Designing a Minibinder for a Type I Restriction-Modification Specificity Subunit

A glutamate sits amid a stripe of leucines on a long helix of our target, specificity subunit S of a Lactobacillaceae type I restriction-modification system. The sequence shown may be just one domain.

Target: MEKVIFININDNLSTLIDEIYRNMIKISELKETNIDKIGSVVGGGTPSTKKQTYWGGKIPWLTPKDLSQNPTLFTSYGNKFITRSGLDNSSAKILPPKTILFSSRAPIGYISISKNKLATNQGFKSIIPNKGYPYSFIYELIKNETNKLINESNGSTFKEISSKQLKQHVISIPCKEEINLFDNQVNKLFETIQVLESETTTLNNLKKQLLSQFLN

Starting binder: GRKEEKEERKRLKKVAKLLEEIEKILERRYEYYERINELAIKKIKNDDNKGIDEIIKRAEEADKASEKAIEKIEKRIEGLSRLREIIDKFEEFR

The predicted pose of the binder on its target:
């Protein structure tokens, strides 16, 4: 608990969201289900690095290293982009906005939410919120289930979480009505964090512009 | 000459002030959200729904203020760029 106190500004609002989530779980009646029933689990891919025409395009392509280097709640892009040709000639897939990005290896447990369409490498098992559950709930669920997922993968650390393991992971969740009430409480906090992160990026880019363009 | 040196000094002072304003906005945002979170955690133990709504309202007000400040900074940077373009074009035709 004490080691979580001095987190970046985005974590301040995230801590509040975590408390609201945990209170909902504590006071609600819970039913068992699995992750595959609340969203679609999708893996990533890597276009051949030997073909330069696959890289440098307009499609953001994310690796877990990008999340470790810039741990934001919402992620727009990482260090690399791929072309349409790279996408079409690999196992990479376009994820929609609001997809929960979860690193399934090296290391397990980085979590973010896609802000825009993007693709990922194989280090992610992402959850698309396409089964009637809000992304806010799925994000908090995965965040709070990560330690259990690690412990259930053969009882050893440093393992990869497979798509099958993630899909079949048993969870206990409130009814949909309670989950929607949770979303109504926290949706604006998620949007506020998104705006805050966007404005911070804009401000840092303006600083770079001033330094490079006018001060040289 | 001397006139060009004076003009560059004025431009550099404007850029320095803009950088300072950007840093102040970033600092105020970090301090504001940190304080809000500390107060919210204390209040939620006793009054969870009312505390949440107040935090959302204050966060939205801070975001609106920051947005307006950023827009003003963007316009001032754009004005500096246009002035430079006008000067460059004028010197080009001389």
């Amino acid at each position: 608990m004490e080691k979580v106190i001095f987190i970046n500004i985005n974590d301040n609002l995230s801590t509040l969201i975590d408390e609201i989530y945990r209170n909902m779980i504590k006071i609600s009646e819970l039913k068992e289900t699995n992750i595959d029933k609340i969203g679609s689990v999708v893996g990533g891919g890597t276009p051949s690095t030997k073909k330069q025409t696959y890289w440098g395009g307009k499609i953001p392509w994310l690796t877990p290293k990008d999340l470790s280097q810039n741990p934001t709640l919402f992620t727009s892009y990482g260090n690399k982009f791929i072309t349409r040709s790279g996408l079409d000639n690999s196992s990479a897939k376009i994820l929609p906005p609001k997809t929960i990005l979860f690193s399934s290896r090296a290391p397990i447990g980085y979590i973010s939410i896609s802000k825009n369409k993007l693709a990922t490498n194989q280090g992610f098992k992402s959850i698309i919120p396409n089964k009637g559950y809000p992304y806010s709930f799925i994000y908090e669920l995965i965040k709070n289930e990560t330690n259990k997922l690690i412990n259930e993968s053969n009882g050893s650390t440093f393992k990869e979480i497979s798509s099958k393991q993630l899909k079949q992971h048993v969870i206990s969740i409130p009814c949909k009505e309670e989950i929607n009430l949770f979303d109504n409480q926290v949706n604006k906090l998620f949007e506020t964090i998104q705006v805050l992160e966007s404005e911070t990026t804009t401000l840092n880019n303006l600083k770079k512009q001033l330094l490079s363009q006018f001060l040289n | 000459g001397r006139k060009e040196e004076k003009e560059e000094r004025k431009r550099l002072k404007k850029v320095a002030k803009l950088l300072e304003e950007i840093e102040k906005i970033l600092e105020r945002r970090y301090e504001y959200y940190e304080r809000i979170n500390e107060l919210a955690i204390k209040k939620i133990k006793n009054d969870d729904n009312k505390g949440i709504d107040e935090i959302i309202k204050r966060a939205e007000e801070a975001d609106k203020a920051s947005e307006k400040a950023i827009e003003k900074i963007e316009k001032r940077i754009e004005g500096l760029s246009r002035l430079r373009e006008i000067i460059d074009k004028f010197e080009e035709f001389r």

The 94-residue minibinder lays two helices against the target's first and last helices, covering that glutamate, Glu199. Each variant is made from the running best and compared with it, and every substitution is in the binder. All structures and outcomes here are computed, and none has been tested by experiment.

Variant 1. Does I55T weaken binding? Prediction: yes, it does. The binder's Ile55, in helix 2, has no steady target contact, yet with threonine there the model cannot place the binder confidently. No lost contact explains this; perhaps the isoleucine supports the binder's own fold.

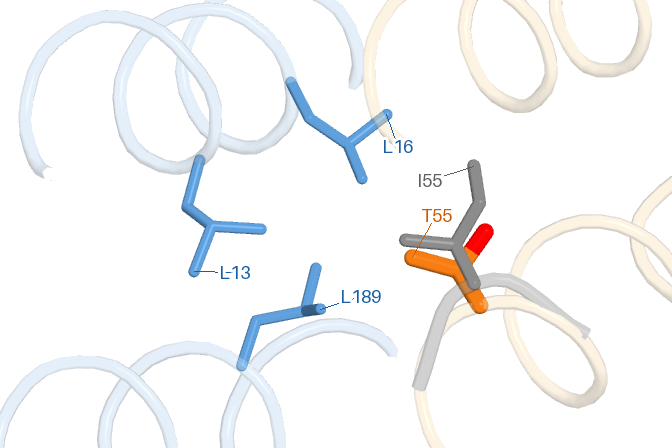
I55T near target Leu13, Leu16 and Leu189, with the old side chain gray, the new one orange and target residues blue. These views use one predicted model apiece and draw its polar contacts as dashes; the discussion ignores those that don't recur across predictions.

Variant 2. Hypothetically, would I25E+I77P make binding worse or better? Prediction: worse, and the docking becomes uncertain. In the binder, Ile25 grazes target Leu203, while Ile77 rests on target Leu206 and Leu210. A charge beside leucine and a proline within a helix are both plausible culprits, and we cannot separate them.

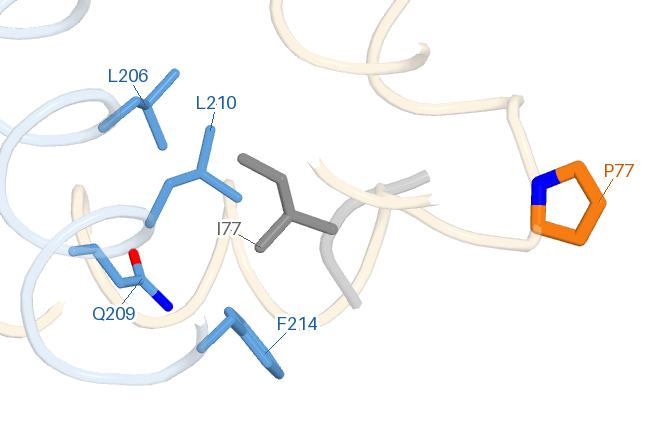
I77P with target Leu206, Gln209, Leu210 and Phe214, the variant laid onto the earlier design's pose.

Variant 3. May I ask whether L26F is bad news for binding? Prediction: no, it is good news. The binder's Leu26, in helix 1, lies against target Thr200 and Leu203. Phenylalanine keeps Leu203 and reaches target Glu2 and Phe6, so the larger ring may help by spanning both target helices. L26F is carried forward.

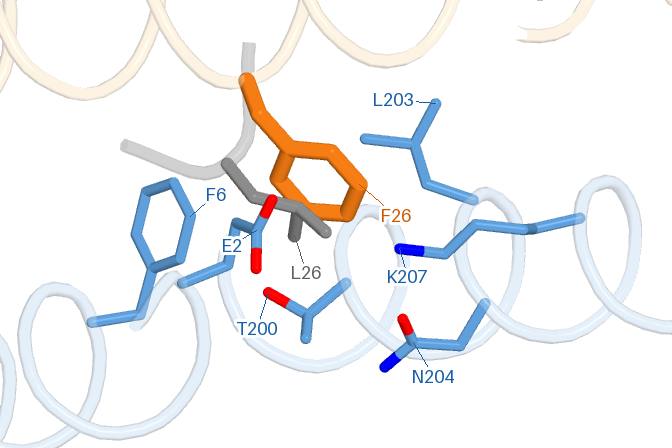
L26F with target Glu2, Phe6, Thr200 and Leu203.

Variant 4. How would you rate D63Q: helps, hurts or neutral? Prediction: it helps greatly. The binder's Asp63, in helix 2, touches target Val195 but puts a negative charge near target Glu199. Glutamine hydrogen-bonds to that glutamate and fits against target Thr192, Val195 and Leu196. Trading repulsion for a hydrogen bond probably explains much of the gain. Binder Asp53 also gains a hydrogen bond to target Gln185, while binder Phe26 swaps target Glu2 for Thr200. D63Q joins the running best.

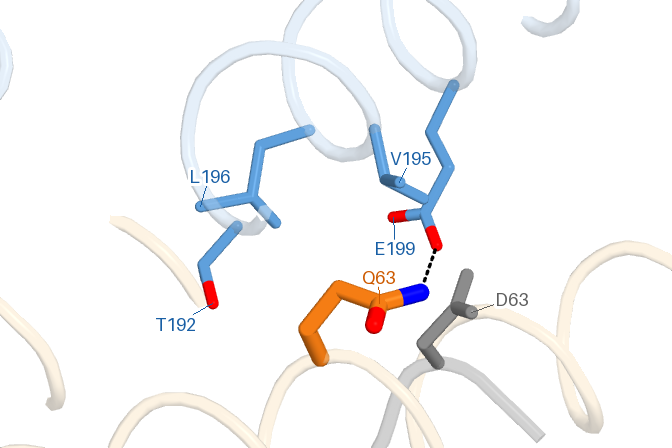
D63Q with target Thr192, Val195, Leu196 and Glu199.

Variant 5. Does L18H weaken binding? Prediction: yes, severely. Leucine and histidine at this helix 1 position both touch target Leu210, but a polar ring is presumably a poorer partner for leucine. Farther away, the binder's Gln63 and Asp53 lose their hydrogen bonds to the target.

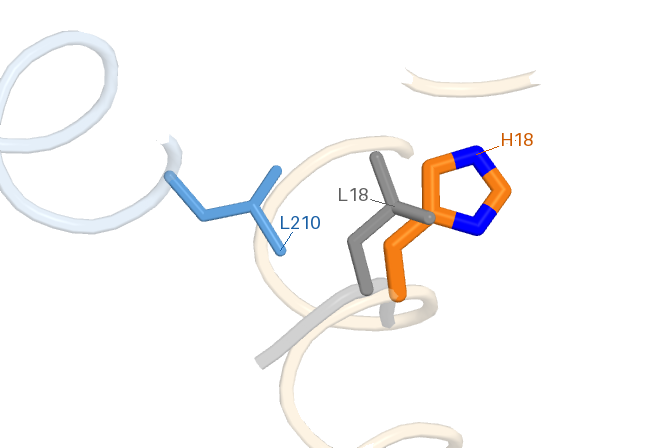
L18H with target Leu210, the old binder laid onto the new pose.

Variant 6. Suppose we make N37V+I52L: is binding worse or better? Prediction: much worse. The binder's Asn37, in helix 1, touches target Asn12 and Thr15 and hydrogen-bonds to the backbone of target Leu16. Valine touches target Asn12 and Leu13 but cannot make that bond. Leucine at binder position 52 firms up a faint contact with target Ile20, while neighbouring Asp53 loses its hydrogen bond. Either substitution could be responsible.

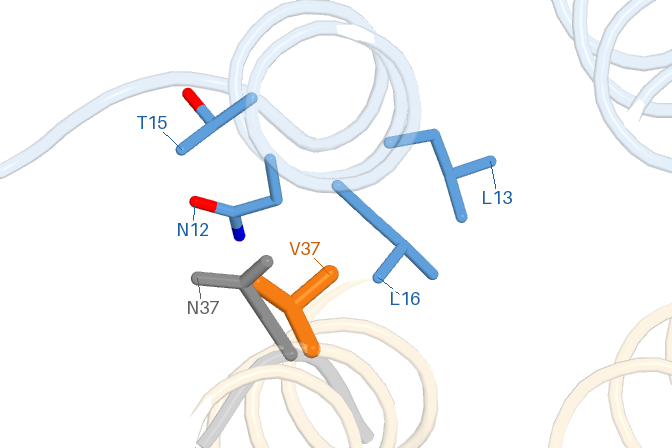
N37V with target Asn12, Leu13, Thr15 and Leu16.

Variant 7. Is E74F+R84M bad news for binding, if I may ask? Prediction: yes, it is bad news. In binder helix 2, Phe74 touches target Leu206 just as glutamate does, while Met84 gives up arginine's hydrogen bond to the backbone of target Gln213. The binder shifts, losing contacts with target Leu13, Leu16 and Thr200. We cannot assign the cost to either substitution alone.

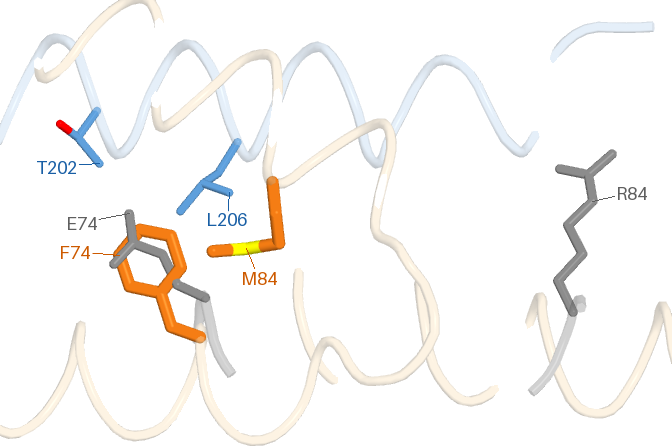
E74F+R84M with target Thr202 and Leu206, the old binder laid onto the new pose.

Variant 8. Rate A59E: helps, hurts or neutral? Prediction: it hurts badly. The binder's Ala59, in helix 2, only brushes target Leu13 and Thr192. Glutamate presses against target Thr192 and Leu196, and binder Arg29 loses both its packing and its backbone hydrogen bond with Leu196. A larger, charged side chain seems to crowd this mostly nonpolar pocket.

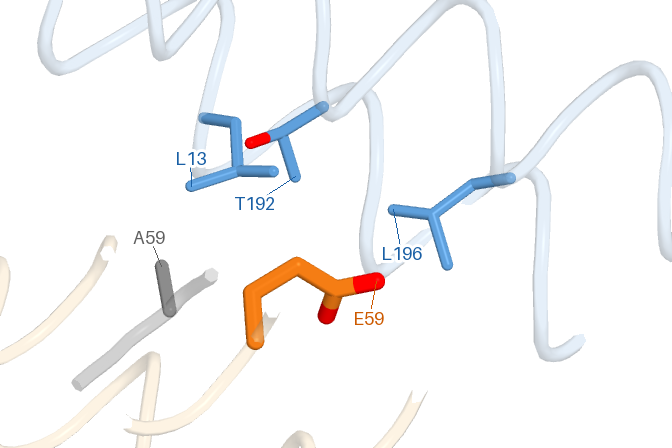
A59E with target Leu13, Thr192 and Leu196.

Variant 9. Does R11K weaken binding? Prediction: no, binding looks unaffected. The binder's Arg11, early in helix 1, leans on target Phe214 and hydrogen-bonds to its backbone, whereas lysine makes no lasting contact. These contacts at the edge appear dispensable, though the running best keeps arginine.

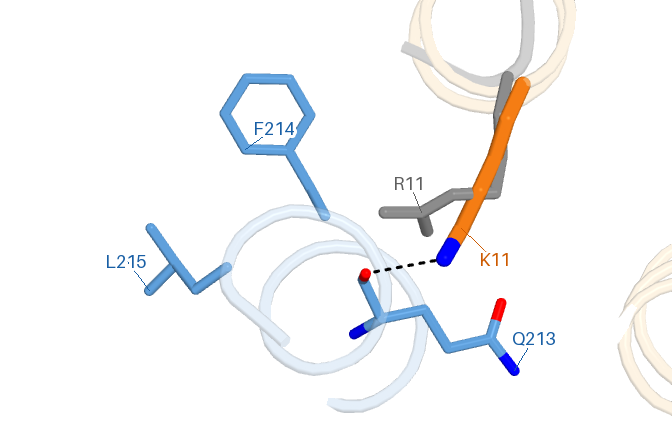
R11K with target Gln213, Phe214 and Leu215.

Variant 10. Would E34K+N37T make the binder worse at binding, or better? Prediction: better. Binder position 34 only grazes target Asn12, before and after. Thr37 hydrogen-bonds to the backbone of target Asn12, where asparagine uses that of Leu16, and packs against both residues. Binder Ile41 also reaches target Glu19. Threonine's compact, polar shape may suit this spot, but neither substitution is tested alone. Both are carried forward.

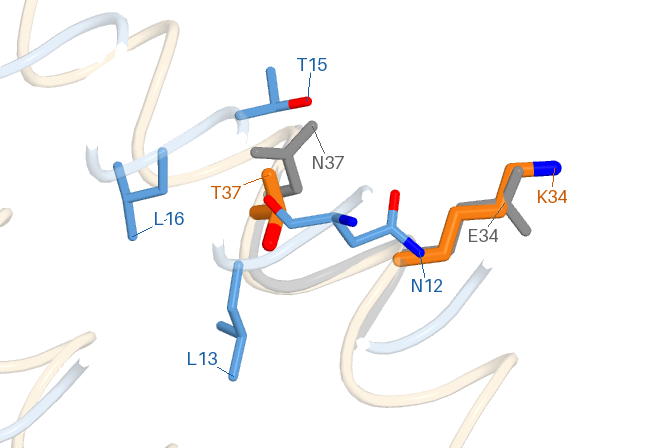
E34K+N37T with target Asn12, Leu13, Thr15 and Leu16.

Variant 11. Might I ask whether T37E is bad news for binding? Prediction: yes, very bad news. Glutamate touches target Asn12 and Thr15 but gives up threonine's backbone hydrogen bond and its contact with target Leu16. Like valine, a charged glutamate has no side-chain hydrogen to donate. Binder position 37 therefore seems to favor a small hydrogen-bond donor.

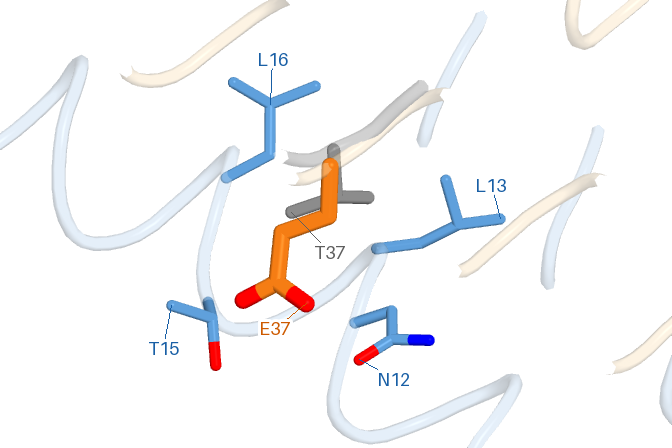
T37E with target Asn12, Leu13, Thr15 and Leu16.

Variant 12. What is your rating of L80T: helps, hurts or neutral? Prediction: neutral. The binder's Leu80, late in helix 2, touches target Phe214 in the starting design but has no steady contact in the running best. Threonine merely skims target Gln213, so little seems to be at stake. Leucine stays.

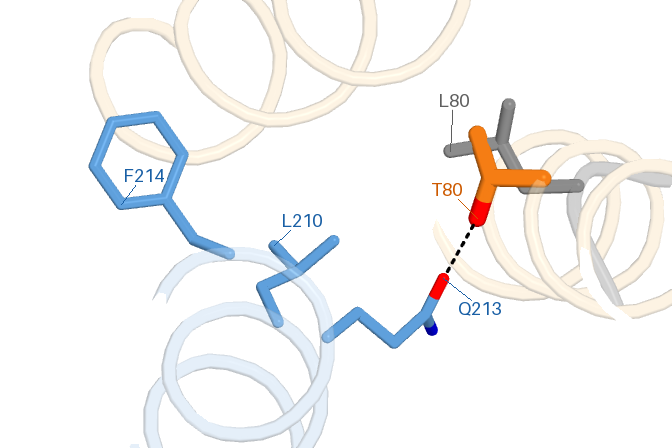
L80T with target Leu210, Gln213 and Phe214.

Variant 13. Does E74Q weaken binding? Prediction: no, binding looks much the same. Glutamate and glutamine both lie against target Leu206, suggesting that the charge at binder position 74 matters little. Unlike Asp63, this acid has no close like charge on the target to escape. Glutamate stays.

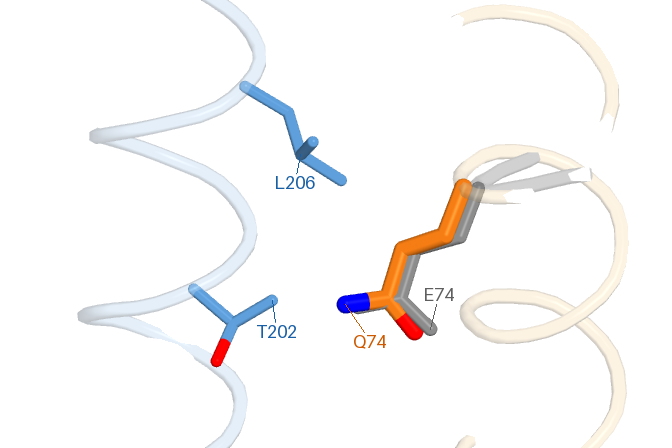
E74Q with target Thr202 and Leu206.

Variant 14. Imagine V15T+K24D: would binding be worse or better? Prediction: neither. In binder helix 1, Thr15 keeps valine's contacts with target Leu210 and Phe214 and adds Leu215. Binder position 24 has no steady target contact as lysine or as aspartate. The pair is not adopted.

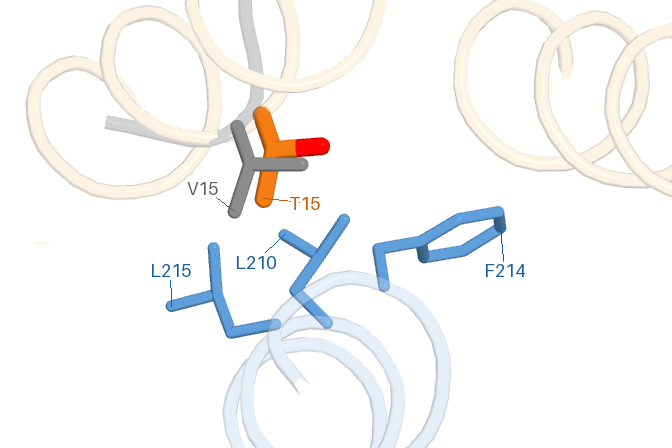
V15T, from the paired variant, with target Leu210, Phe214 and Leu215.

Variant 15. And is V15T alone bad news for binding, may I ask? Prediction: no, neither good nor bad. Threonine again meets target Leu210, Phe214 and Leu215, probably tolerated because it has valine's branched shape. This also suggests that K24D hides no gain or loss in the pair. Valine stays.

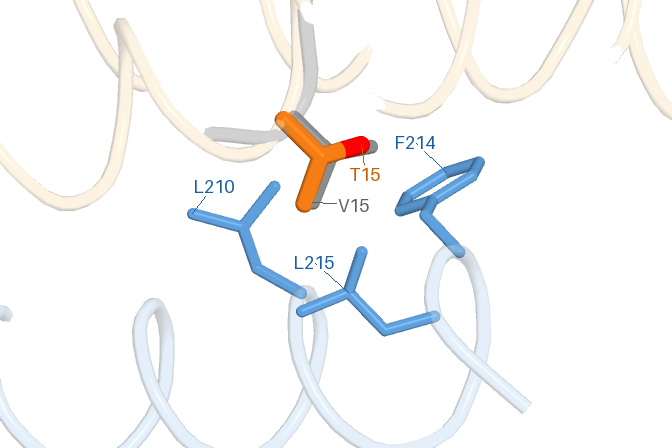
V15T alone, with target Leu210, Phe214 and Leu215.

Variant 16. Rate Y33R: helps, hurts or neutral? Prediction: it hurts greatly. The binder's Tyr33, in helix 1, nestles against target Ile9, Leu13 and Leu196. Arginine keeps the leucines and forms a salt bridge with target Asp11, but Ile9 is lost, as is the hydrogen bond from binder Thr37. The salt bridge apparently cannot replace an aromatic ring among nonpolar side chains.

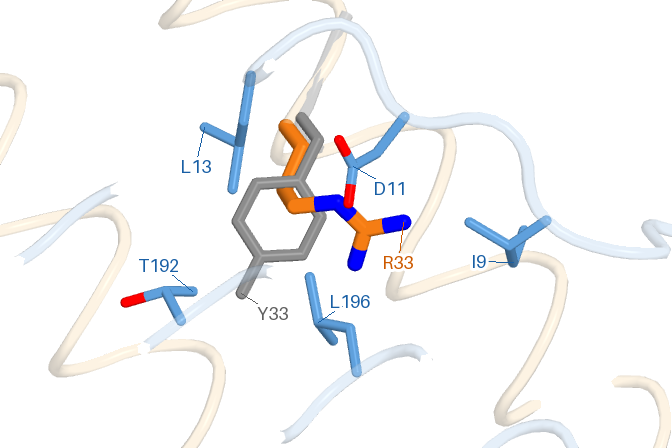
Y33R with target Ile9, Asp11, Leu13 and Leu196.

Variant 17. Does Y30S+Q63K weaken binding? Prediction: yes, it does. The binder's Tyr30 lightly touches target Ile5, Asn8, Ile9 and Asn12, and serine grazes only the last. You might expect binder Lys63 to pair with target Glu199, but no salt bridge appears, and glutamine's hydrogen bond and its contact with target Leu196 disappear. That loss is a likely cause, although Y30S may contribute.

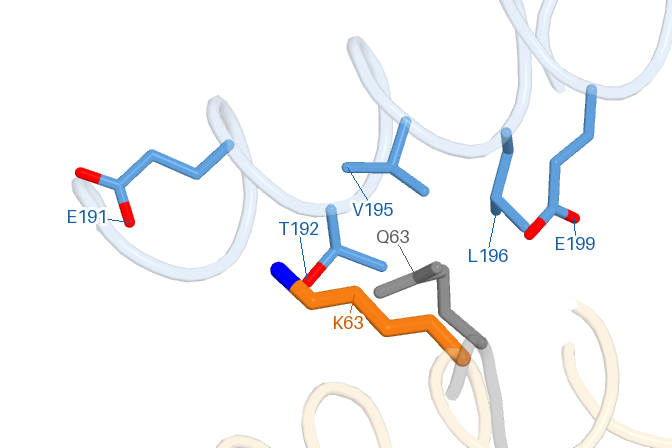
Q63K with target Glu191, Thr192, Val195, Leu196 and Glu199.

The best design overall is variant 10, carrying L26F+E34K+N37T+D63Q. It is predicted to bind far better than the starting binder, with a confidently modelled interface.

Final binder: GRKEEKEERKRLKKVAKLLEEIEKIFERRYEYYKRITELAIKKIKNDDNKGIDEIIKRAEEAQKASEKAIEKIEKRIEGLSRLREIIDKFEEFR

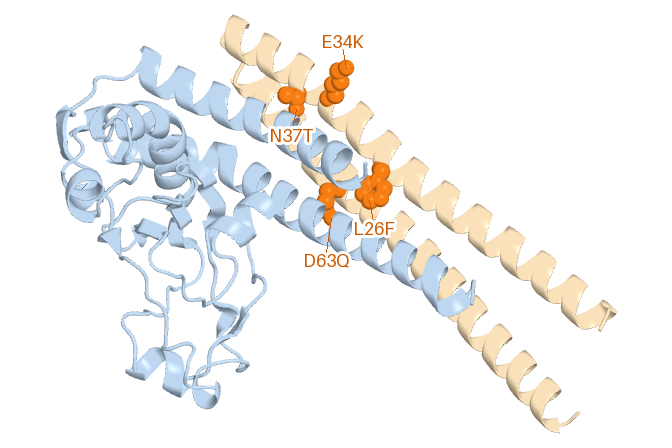
The final complex, with the target pale blue, the binder pale orange and side chains that differ from the start as orange spheres.

So what does this target want? The predictions favor nonpolar cover for its stripe of Leu203, Leu206 and Leu210, supplied by binder Leu18, Leu19, Ile22, Ile25, Phe26, Ile70 and Ile77, with phenylalanine preferred to leucine at 26. They also favor binder Tyr33 between the two target helices, with a small residue at binder position 59.

Target Glu199 anchors the modelled polar contacts, taking a salt bridge from binder Arg29 and hydrogen bonds from binder Gln63 and Ser66. Neutral glutamine is the best residue tried at 63. Near the backbone of target Asn12 and Leu16, the predictions favor a small hydrogen-bond donor at binder position 37.

They argue against an acid at binder positions 37, 59 or 63, histidine at 18, arginine at 33 and threonine at 55, and they give reason to be wary of proline within a helix. Binder positions 11, 15, 24, 74 and 80 tolerate some substitutions, but show no predicted gain from them.